How can a small protein grip a surface that mixes hydrophobic and aromatic side chains with charged ones? Burying nonpolar groups is generally favorable, but polar groups that lose their water need new partners. This is the problem posed by a patch of strands and loops on Protein yippee-like from Araneoidea.

Target sequence: MGVKCRENLGGKIIYRCDTCDTYLTHRGSLVSTRFTSGHGPAWLFFEVVNIYYGNAVYRNLVTGRHIVRYIYCKGCSTKLGWFYEMAFVNGQEYKEGCKILEVALIREETDDMPETPFGRHILTSV

Starting minibinder, 80 residues: NNQSPSEQEKSVEAAYKMHLKELIPEAKQLIKESGSPEAKELLKEMKQADKDGKAMAVSKPLAHRLRRLEREHEAALAAQ

Here is the predicted structure of the unmutated complex.
């Protein structure tokens, strides 16, 4: 359970699943805050970890035709947003490979650990 | 989403097929405008991929090649 959710990209400002505290991503991965889901603000990230994917679905969005997959938290199966697998419209390719997280479903946390001579020391559990 | 994986796969495959078919007239237009031998070769590849049912595997790289050739043609016109 905890072992399957142990991926960590680091970062000073991080985002966790609001339900189960699983690490998802960090501020350095944020591409755009100008997205919206049917449930409110949504942010586009270059890289998100500790998620699993639903099936690919064809959708005709306001920005054109896309193939997307819903993404789910590995820790609690909350539907967090979606992954852009393919954007068919010219000019929308920058989204491919990126993930949307619905802002209401994530929690921002600042990593306050002091630096050491060995860099940040992250304890790995047995 | 409550579609079975097989139904979702067919819907996705159909979307890629539609995309490839829409690229073909764009490649034809580039050939008309530029006479590019690379655009002619690209059109041949697009038509063959359509015949072979390979749209899902190749429509994205074929689209990227088309957009690159279009940008090169536009740049060549701007340099005149």
């Amino acid at each position: 359970m905890g072992v399957k959710c142990r991926e960590n990209l680091g970062g000073k400002i991080i985002y966790r699943c609001d339900t189960c505290d699983t690490y998802l991503t960090h501020r350095g991965s944020l591409v755009s805050t100008r997205f919206t889901s049917g449930h409110g603000p949504a942010w586009l990230f270059f890289e998100v970890v500790n998620i699993y994917y639903g099936n690919a679905v064809y959708r005709n969005l306001v920005t054109g035709r896309h193939i997307v997959r819903y993404i789910y938290c590995k820790g609690c199966s909350t539907k967090l947003g979606w992954f852009y697998e393919m954007a068919f419209v010219n000019g929308q390719e920058y989204k491919e490979g990126c993930k949307i997280l619905e802002v209401a479903l994530i929690r921002e946390e600042t990593d306050d650990m002091p630096e050491t001579p060995f860099g940040r020391h992250i304890l790995t559990s047995v | 989403n409550n579609q079975s994986p097989s139904e979702q796969e067919k819907s996705v495959e159909a979307a890629y097929k539609m995309h490839l078919k829409e690229l073909i007239p764009e490649a034809k237009q580039l050939i008309k405008e530029s006479g590019s031998p690379e655009a002619k070769e690209l059109l041949k590849e697009m038509k063959q991929a359509d015949k072979d049912g390979k749209a899902m595997a190749v429509s994205k790289p074929l689209a990227h090649r088309l957009r690159r050739l279009e940008r090169e043609h536009e740049a060549a016109l701007a340099a005149q």

Every structure and every effect on binding described here is predicted by computation, not measured. Each candidate is made from the baseline, the best design so far, and all mutations are in the binder.

## Candidate 1

Q: What do Q8->M and Y16->T do together in helix 1?

A: Predicted binding is much weaker. In the baseline, binder Q8 hydrogen-bonds to target N55, and binder Y16 lies against target I67, M86 and F88. The candidate cannot be placed reliably. Losing the amide or the large ring could be responsible, and neither mutation is kept.

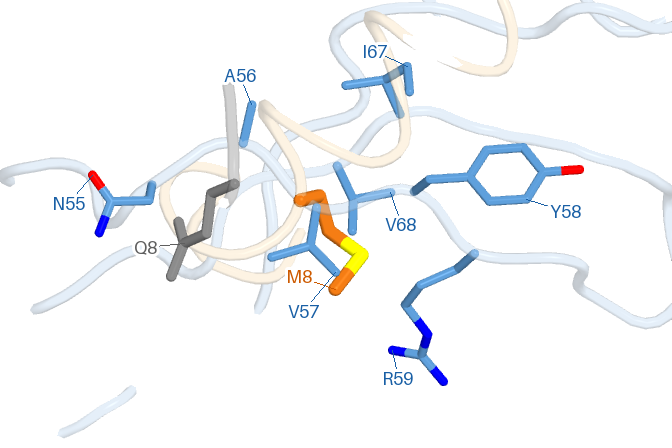
Q8->M overlaid on the baseline pose near target N55, V57 and I67, with the old side chain gray, the new one orange and target residues blue. These views use one predicted model apiece and draw its polar contacts as dashes; a bond that most other predictions lack is treated as absent in the text.

## Candidate 2

Q: How does H64->N in helix 3 fare?

A: It is expected to hurt. Binder H64 only grazes target E93, yet with asparagine the binding mode becomes uncertain. So faint a contact does not explain the loss.

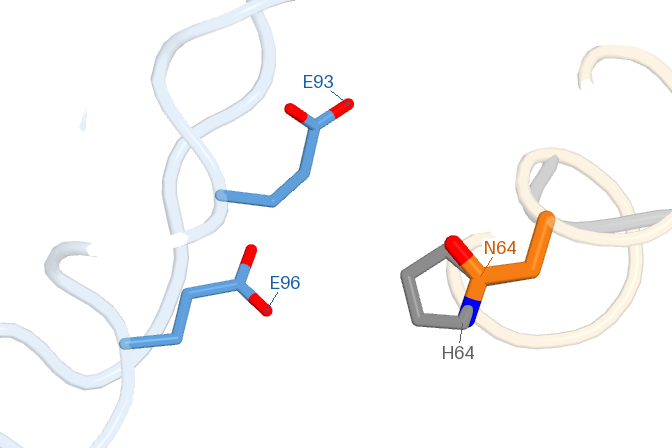
H64->N overlaid on the baseline pose, with target E93 and E96.

## Candidate 3

Q: What follows from S11->Q in helix 1?

A: Predicted binding is improved. Serine scarcely reaches target Y58, whereas the longer glutamine rests against it. Binder K60 also gains a hydrogen bond to the backbone of target E85, and binder H64 gains one to target E96, so the benefit may be partly indirect. S11->Q joins the baseline.

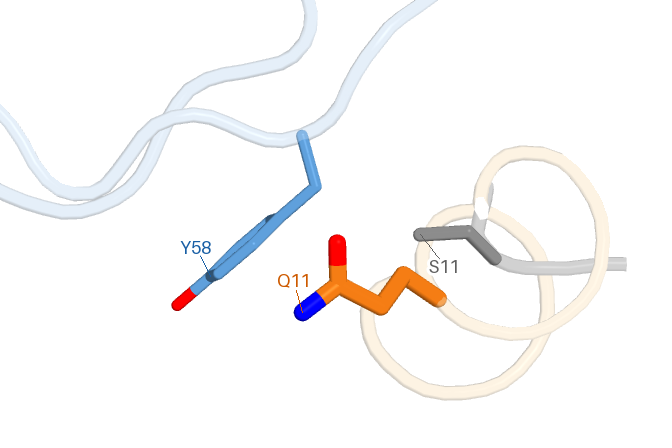
S11->Q beside target Y58.

## Candidate 4

Q: What is the effect of Q8->F?

A: Predicted binding is greatly reduced. Binder Q8 now sits against target V57, and phenylalanine does the same, finding no new partner. Meanwhile binder Q11 loses its contact with target Y58, suggesting that the ring disturbs how helix 1 sits.

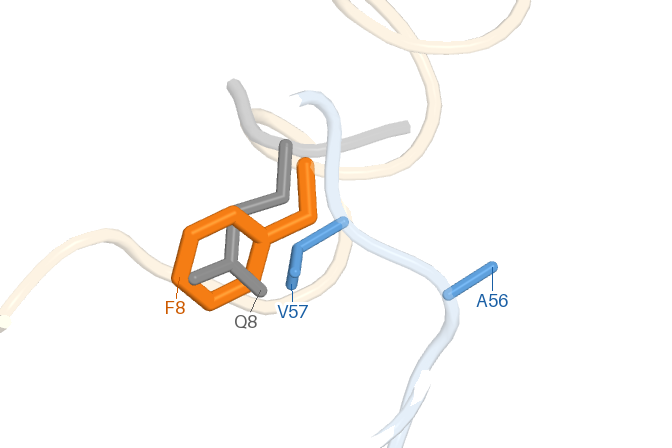
Q8->F with target A56 and V57.

## Candidate 5

Q: What happens with V12->F and A15->S, both in helix 1?

A: The pair is expected to hurt badly. Binder V12 nestles among target A56, V57 and I67, while binder A15 meets target Y58 and F88. No dependable complex emerges after mutation. Phenylalanine may crowd the first site, or serine may bury an unpaired hydroxyl at the second.

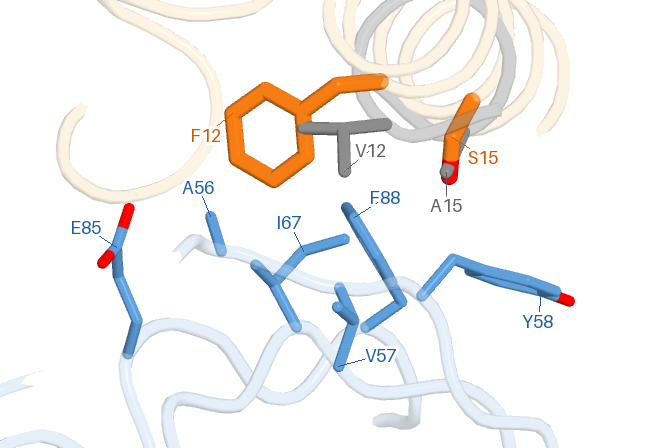
V12->F and A15->S overlaid on the baseline pose, with target V57, Y58, I67 and F88.

## Candidate 6

Q: How does E22->Y in helix 1 affect the design?

A: Predicted binding is far weaker. Binder E22 forms a salt bridge with target R65, and the tyrosine version has no trustworthy placement. A bulky, neutral ring probably cannot replace that charge pairing.

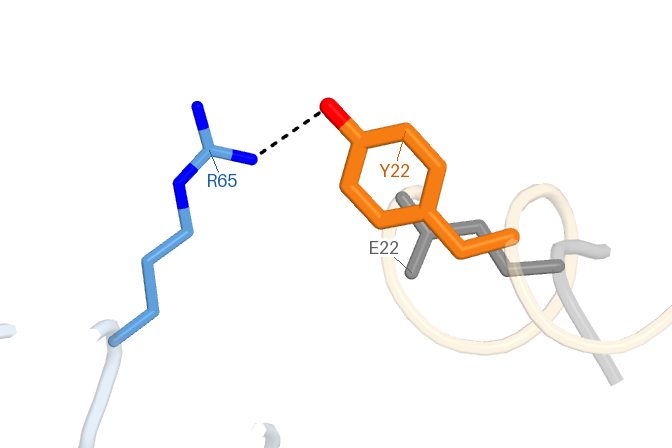
E22->Y with target R65.

## Candidate 7

Q: What does S59->F do in helix 3?

A: It is expected to help. Serine has no lasting target contact, but phenylalanine reaches target M86 and F88, plausibly burying more nonpolar surface. Binder H19 gains packing and a hydrogen bond with target Y58, while binder A15 loses touch with target F88. The baseline now carries S11->Q and S59->F.

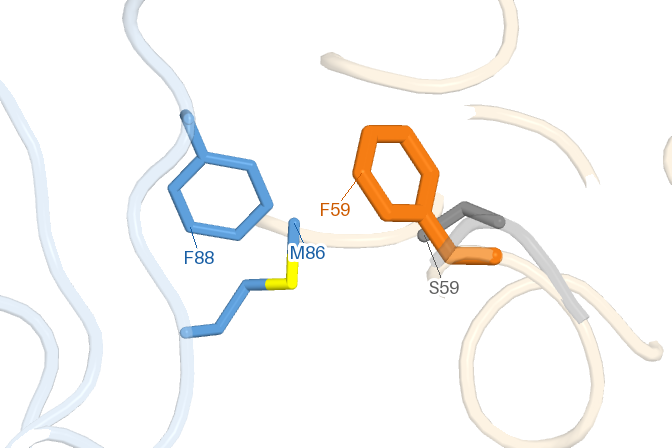
S59->F with target M86 and F88.

## Candidate 8

Q: What comes of combining F59->Y with H64->K?

A: Predicted binding is sharply reduced. Tyrosine keeps the contacts with target M86 and F88, but lysine loses histidine's hydrogen bond to target E96, which forms a salt bridge with binder K60 instead. Either the lost bond or the added hydroxyl could be costly.

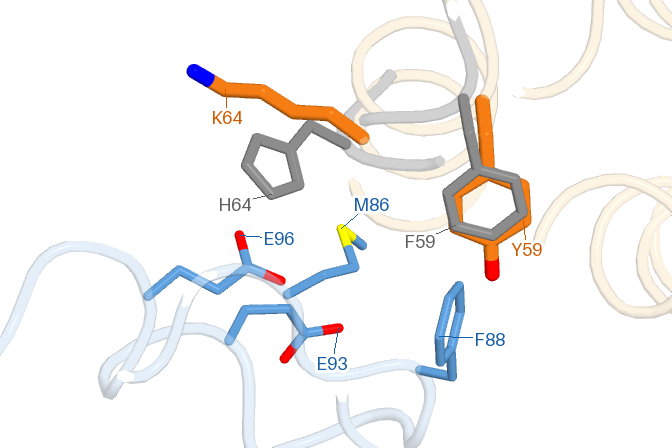
F59->Y and H64->K with target M86, F88, E93 and E96.

## Candidate 9

Q: How does H19->F in helix 1 turn out?

A: It is expected to hurt greatly. Binder H19 touches target Y58, R65 and F88 and hydrogen-bonds to that tyrosine. Phenylalanine is also aromatic but lacks ring nitrogens for such a bond, which may be why no convincing pose is found.

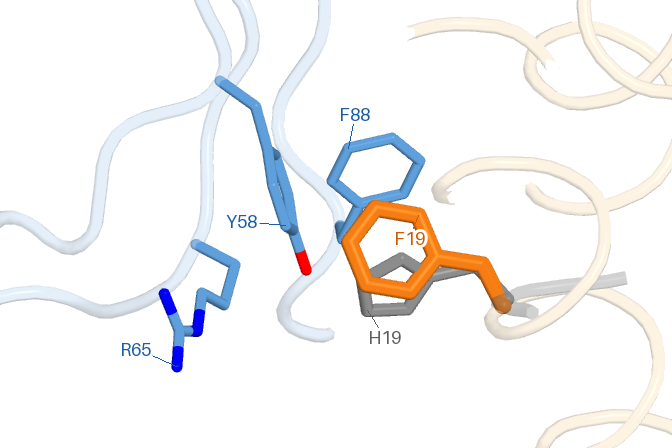
H19->F overlaid on the baseline pose, with target Y58, R65 and F88.

## Candidate 10

Q: What about H19->L?

A: Predicted binding is again much weaker, and the pose is uncertain. Leucine offers nonpolar bulk but no side-chain hydrogen bond to target Y58. Both replacements suggest that histidine's polarity and shape matter here.

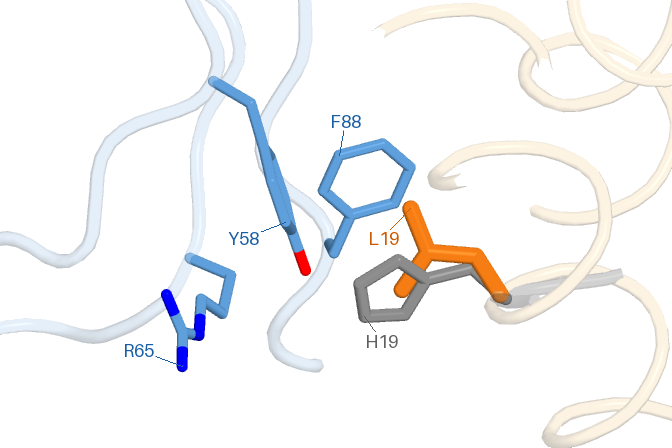
H19->L overlaid on the baseline pose, with target Y58, R65 and F88.

## Candidate 11

Q: What results from Y16->N?

A: A large reduction in binding is predicted, with no reliable pose. Small, polar asparagine is unlikely to cover target I67, M86 and F88 as the tyrosine ring does.

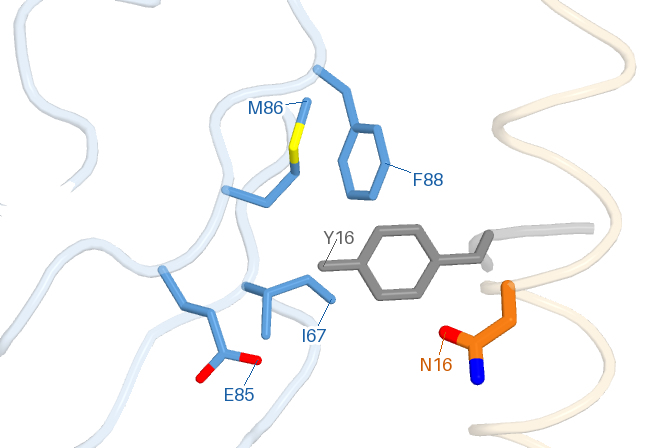
Y16->N overlaid on the baseline pose, with target I67, M86 and F88.

## Candidate 12

Q: How does the design respond to H64->R?

A: Predicted binding is far weaker. The hydrogen bond to target E96 becomes a salt bridge, but the binder shifts on the target. Accommodating the longer arginine may cost more than the charge pair returns. With asparagine also unfavorable, histidine's particular size and shape seem to suit this spot.

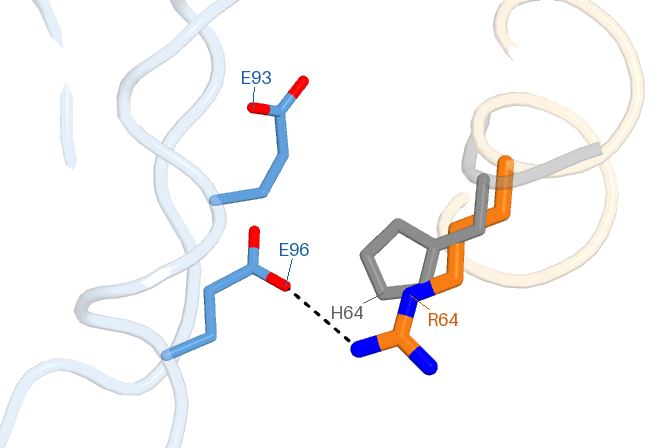
H64->R with target E93 and E96.

## Candidate 13

Q: What does Y16->I do?

A: Predicted binding is reduced. Isoleucine still meets target I67 and M86 but misses F88, and binder F59 loses contact with target M86. The loss is milder than with asparagine, suggesting that nonpolar character does part of the job and the ring's reach adds to it.

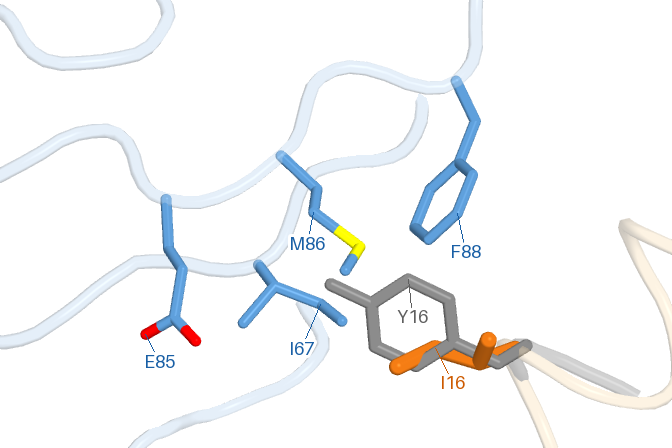
Y16->I with target I67, M86 and F88.

## Candidate 14

Q: How does Q8->I compare with the baseline?

A: It is expected to hurt. Glutamine and isoleucine both lie against target V57, so the contacts leave this unexplained. Isoleucine's branching near the backbone may suit the helix less well.

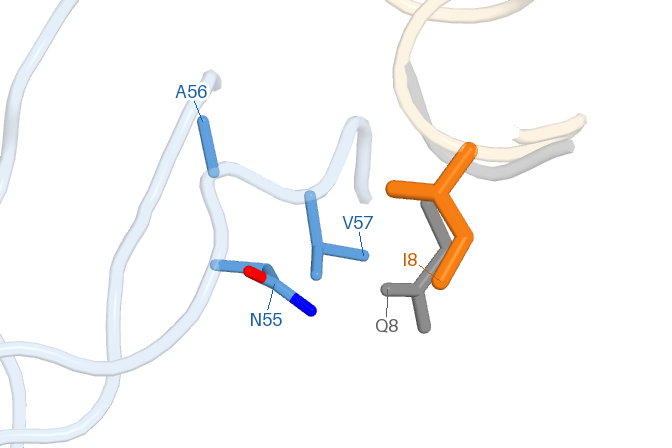
Q8->I with target N55, A56 and V57.

## Candidate 15

Q: What is the outcome of A15->I?

A: Predicted binding is much reduced. Alanine's methyl group sits against target Y58, and with isoleucine no clear binding mode remains. There is probably too little room for a branched side chain.

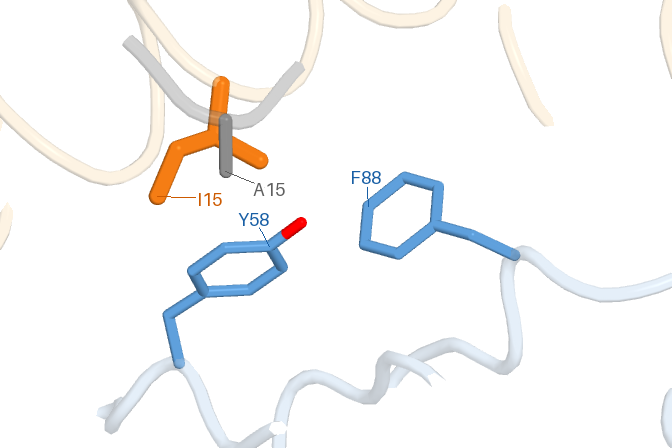
A15->I with target Y58 and F88.

## Candidate 16

Q: What do E13->K in helix 1 and K60->I in helix 3 do together?

A: Predicted binding is stronger. Binder position 13 has no persistent target contact before or after. Binder I60 gives up lysine's hydrogen bond to the backbone of target E85 but stays against M86, a suitable nonpolar partner. Binder R67 leaves target N90 to hydrogen-bond with the backbone of A87, rest against E93 and form a salt bridge with E96. That network may explain the gain, though neither mutation can be credited alone. Both enter the baseline.

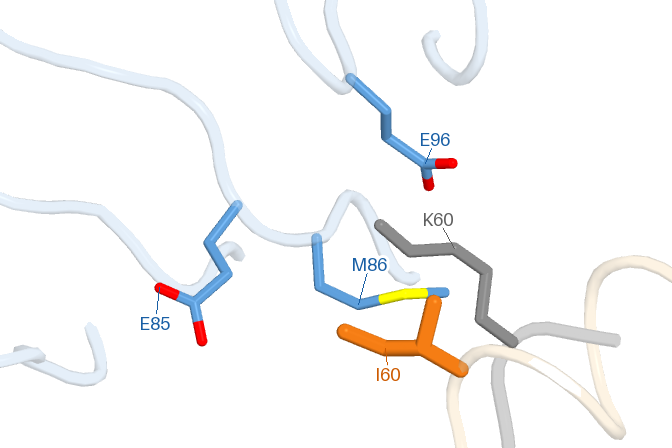
K60->I with target E85, M86 and E96.

## Candidate 17

Q: What happens when P5->S in helix 1 accompanies F59->L?

A: The pair is expected to hurt severely, and the complex becomes uncertain. Binder P5 only brushes target N55, while binder F59 lies against target M86 and F88. Losing the ring is a plausible cause, but replacing proline could also alter the start of helix 1.

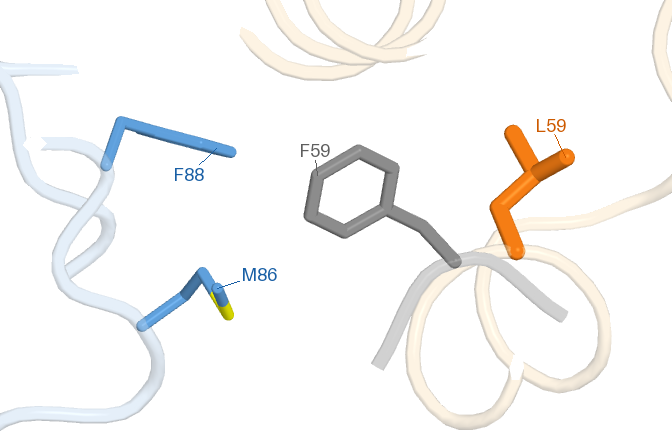
F59->L overlaid on the baseline pose, with target M86 and F88.

## Candidate 18

Q: How does A15->G fare?

A: Predicted binding is far weaker, with no dependable placement. Glycine removes the methyl group that meets target Y58 and tends to loosen helices. Alongside the isoleucine result, this suggests a narrow preference for alanine.

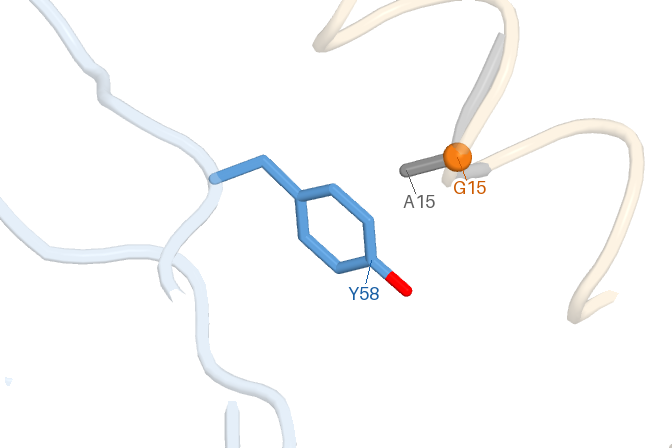
A15->G overlaid on the baseline pose, with target Y58.

## What the target wants

The best design is candidate 16, which carries S11->Q, E13->K, S59->F and K60->I. Its predicted binding is much stronger than the starting design's, and its interface is modelled with confidence.

Final sequence: NNQSPSEQEKQVKAAYKMHLKELIPEAKQLIKESGSPEAKELLKEMKQADKDGKAMAVFIPLAHRLRRLEREHEAALAAQ

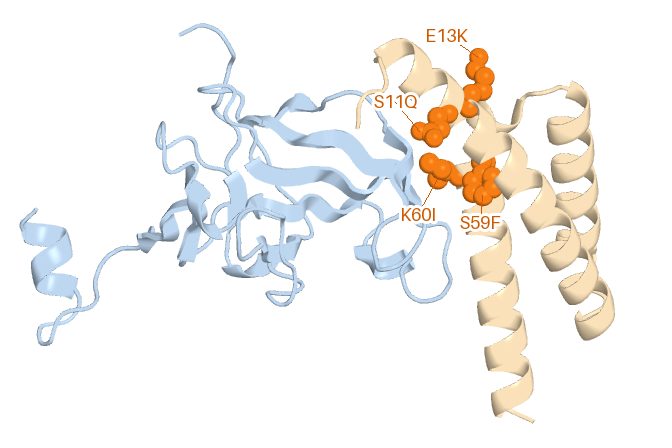
The final complex, with the target pale blue, the binder pale orange and side chains that differ from the start as orange spheres.

The predictions favor a nonpolar core built from binder helices 1 and 3. Aromatic rings at binder positions 16 and 59 together cover target I67, M86 and F88. Beside them, binder V12 fits against target A56, V57 and I67, binder A15 against target Y58, and binder I60 against target M86.

Around that core, they favor well-fitted polar groups: binder H19 hydrogen-bonding to target Y58, and binder H64 and R67 engaging target E96. Glutamine is preferred at binder positions 8 and 11 and glutamate at 22, although Q11 and E22 are not among the final design's main contacts.

On the binder, the predictions argue against hydrophobic replacements at 8 or 19, enlarging or removing the side chain at 15, giving up the ring at 16, and trading the acid at 22 for tyrosine. They also disfavor replacing histidine at 64, even when the replacement offers a salt bridge.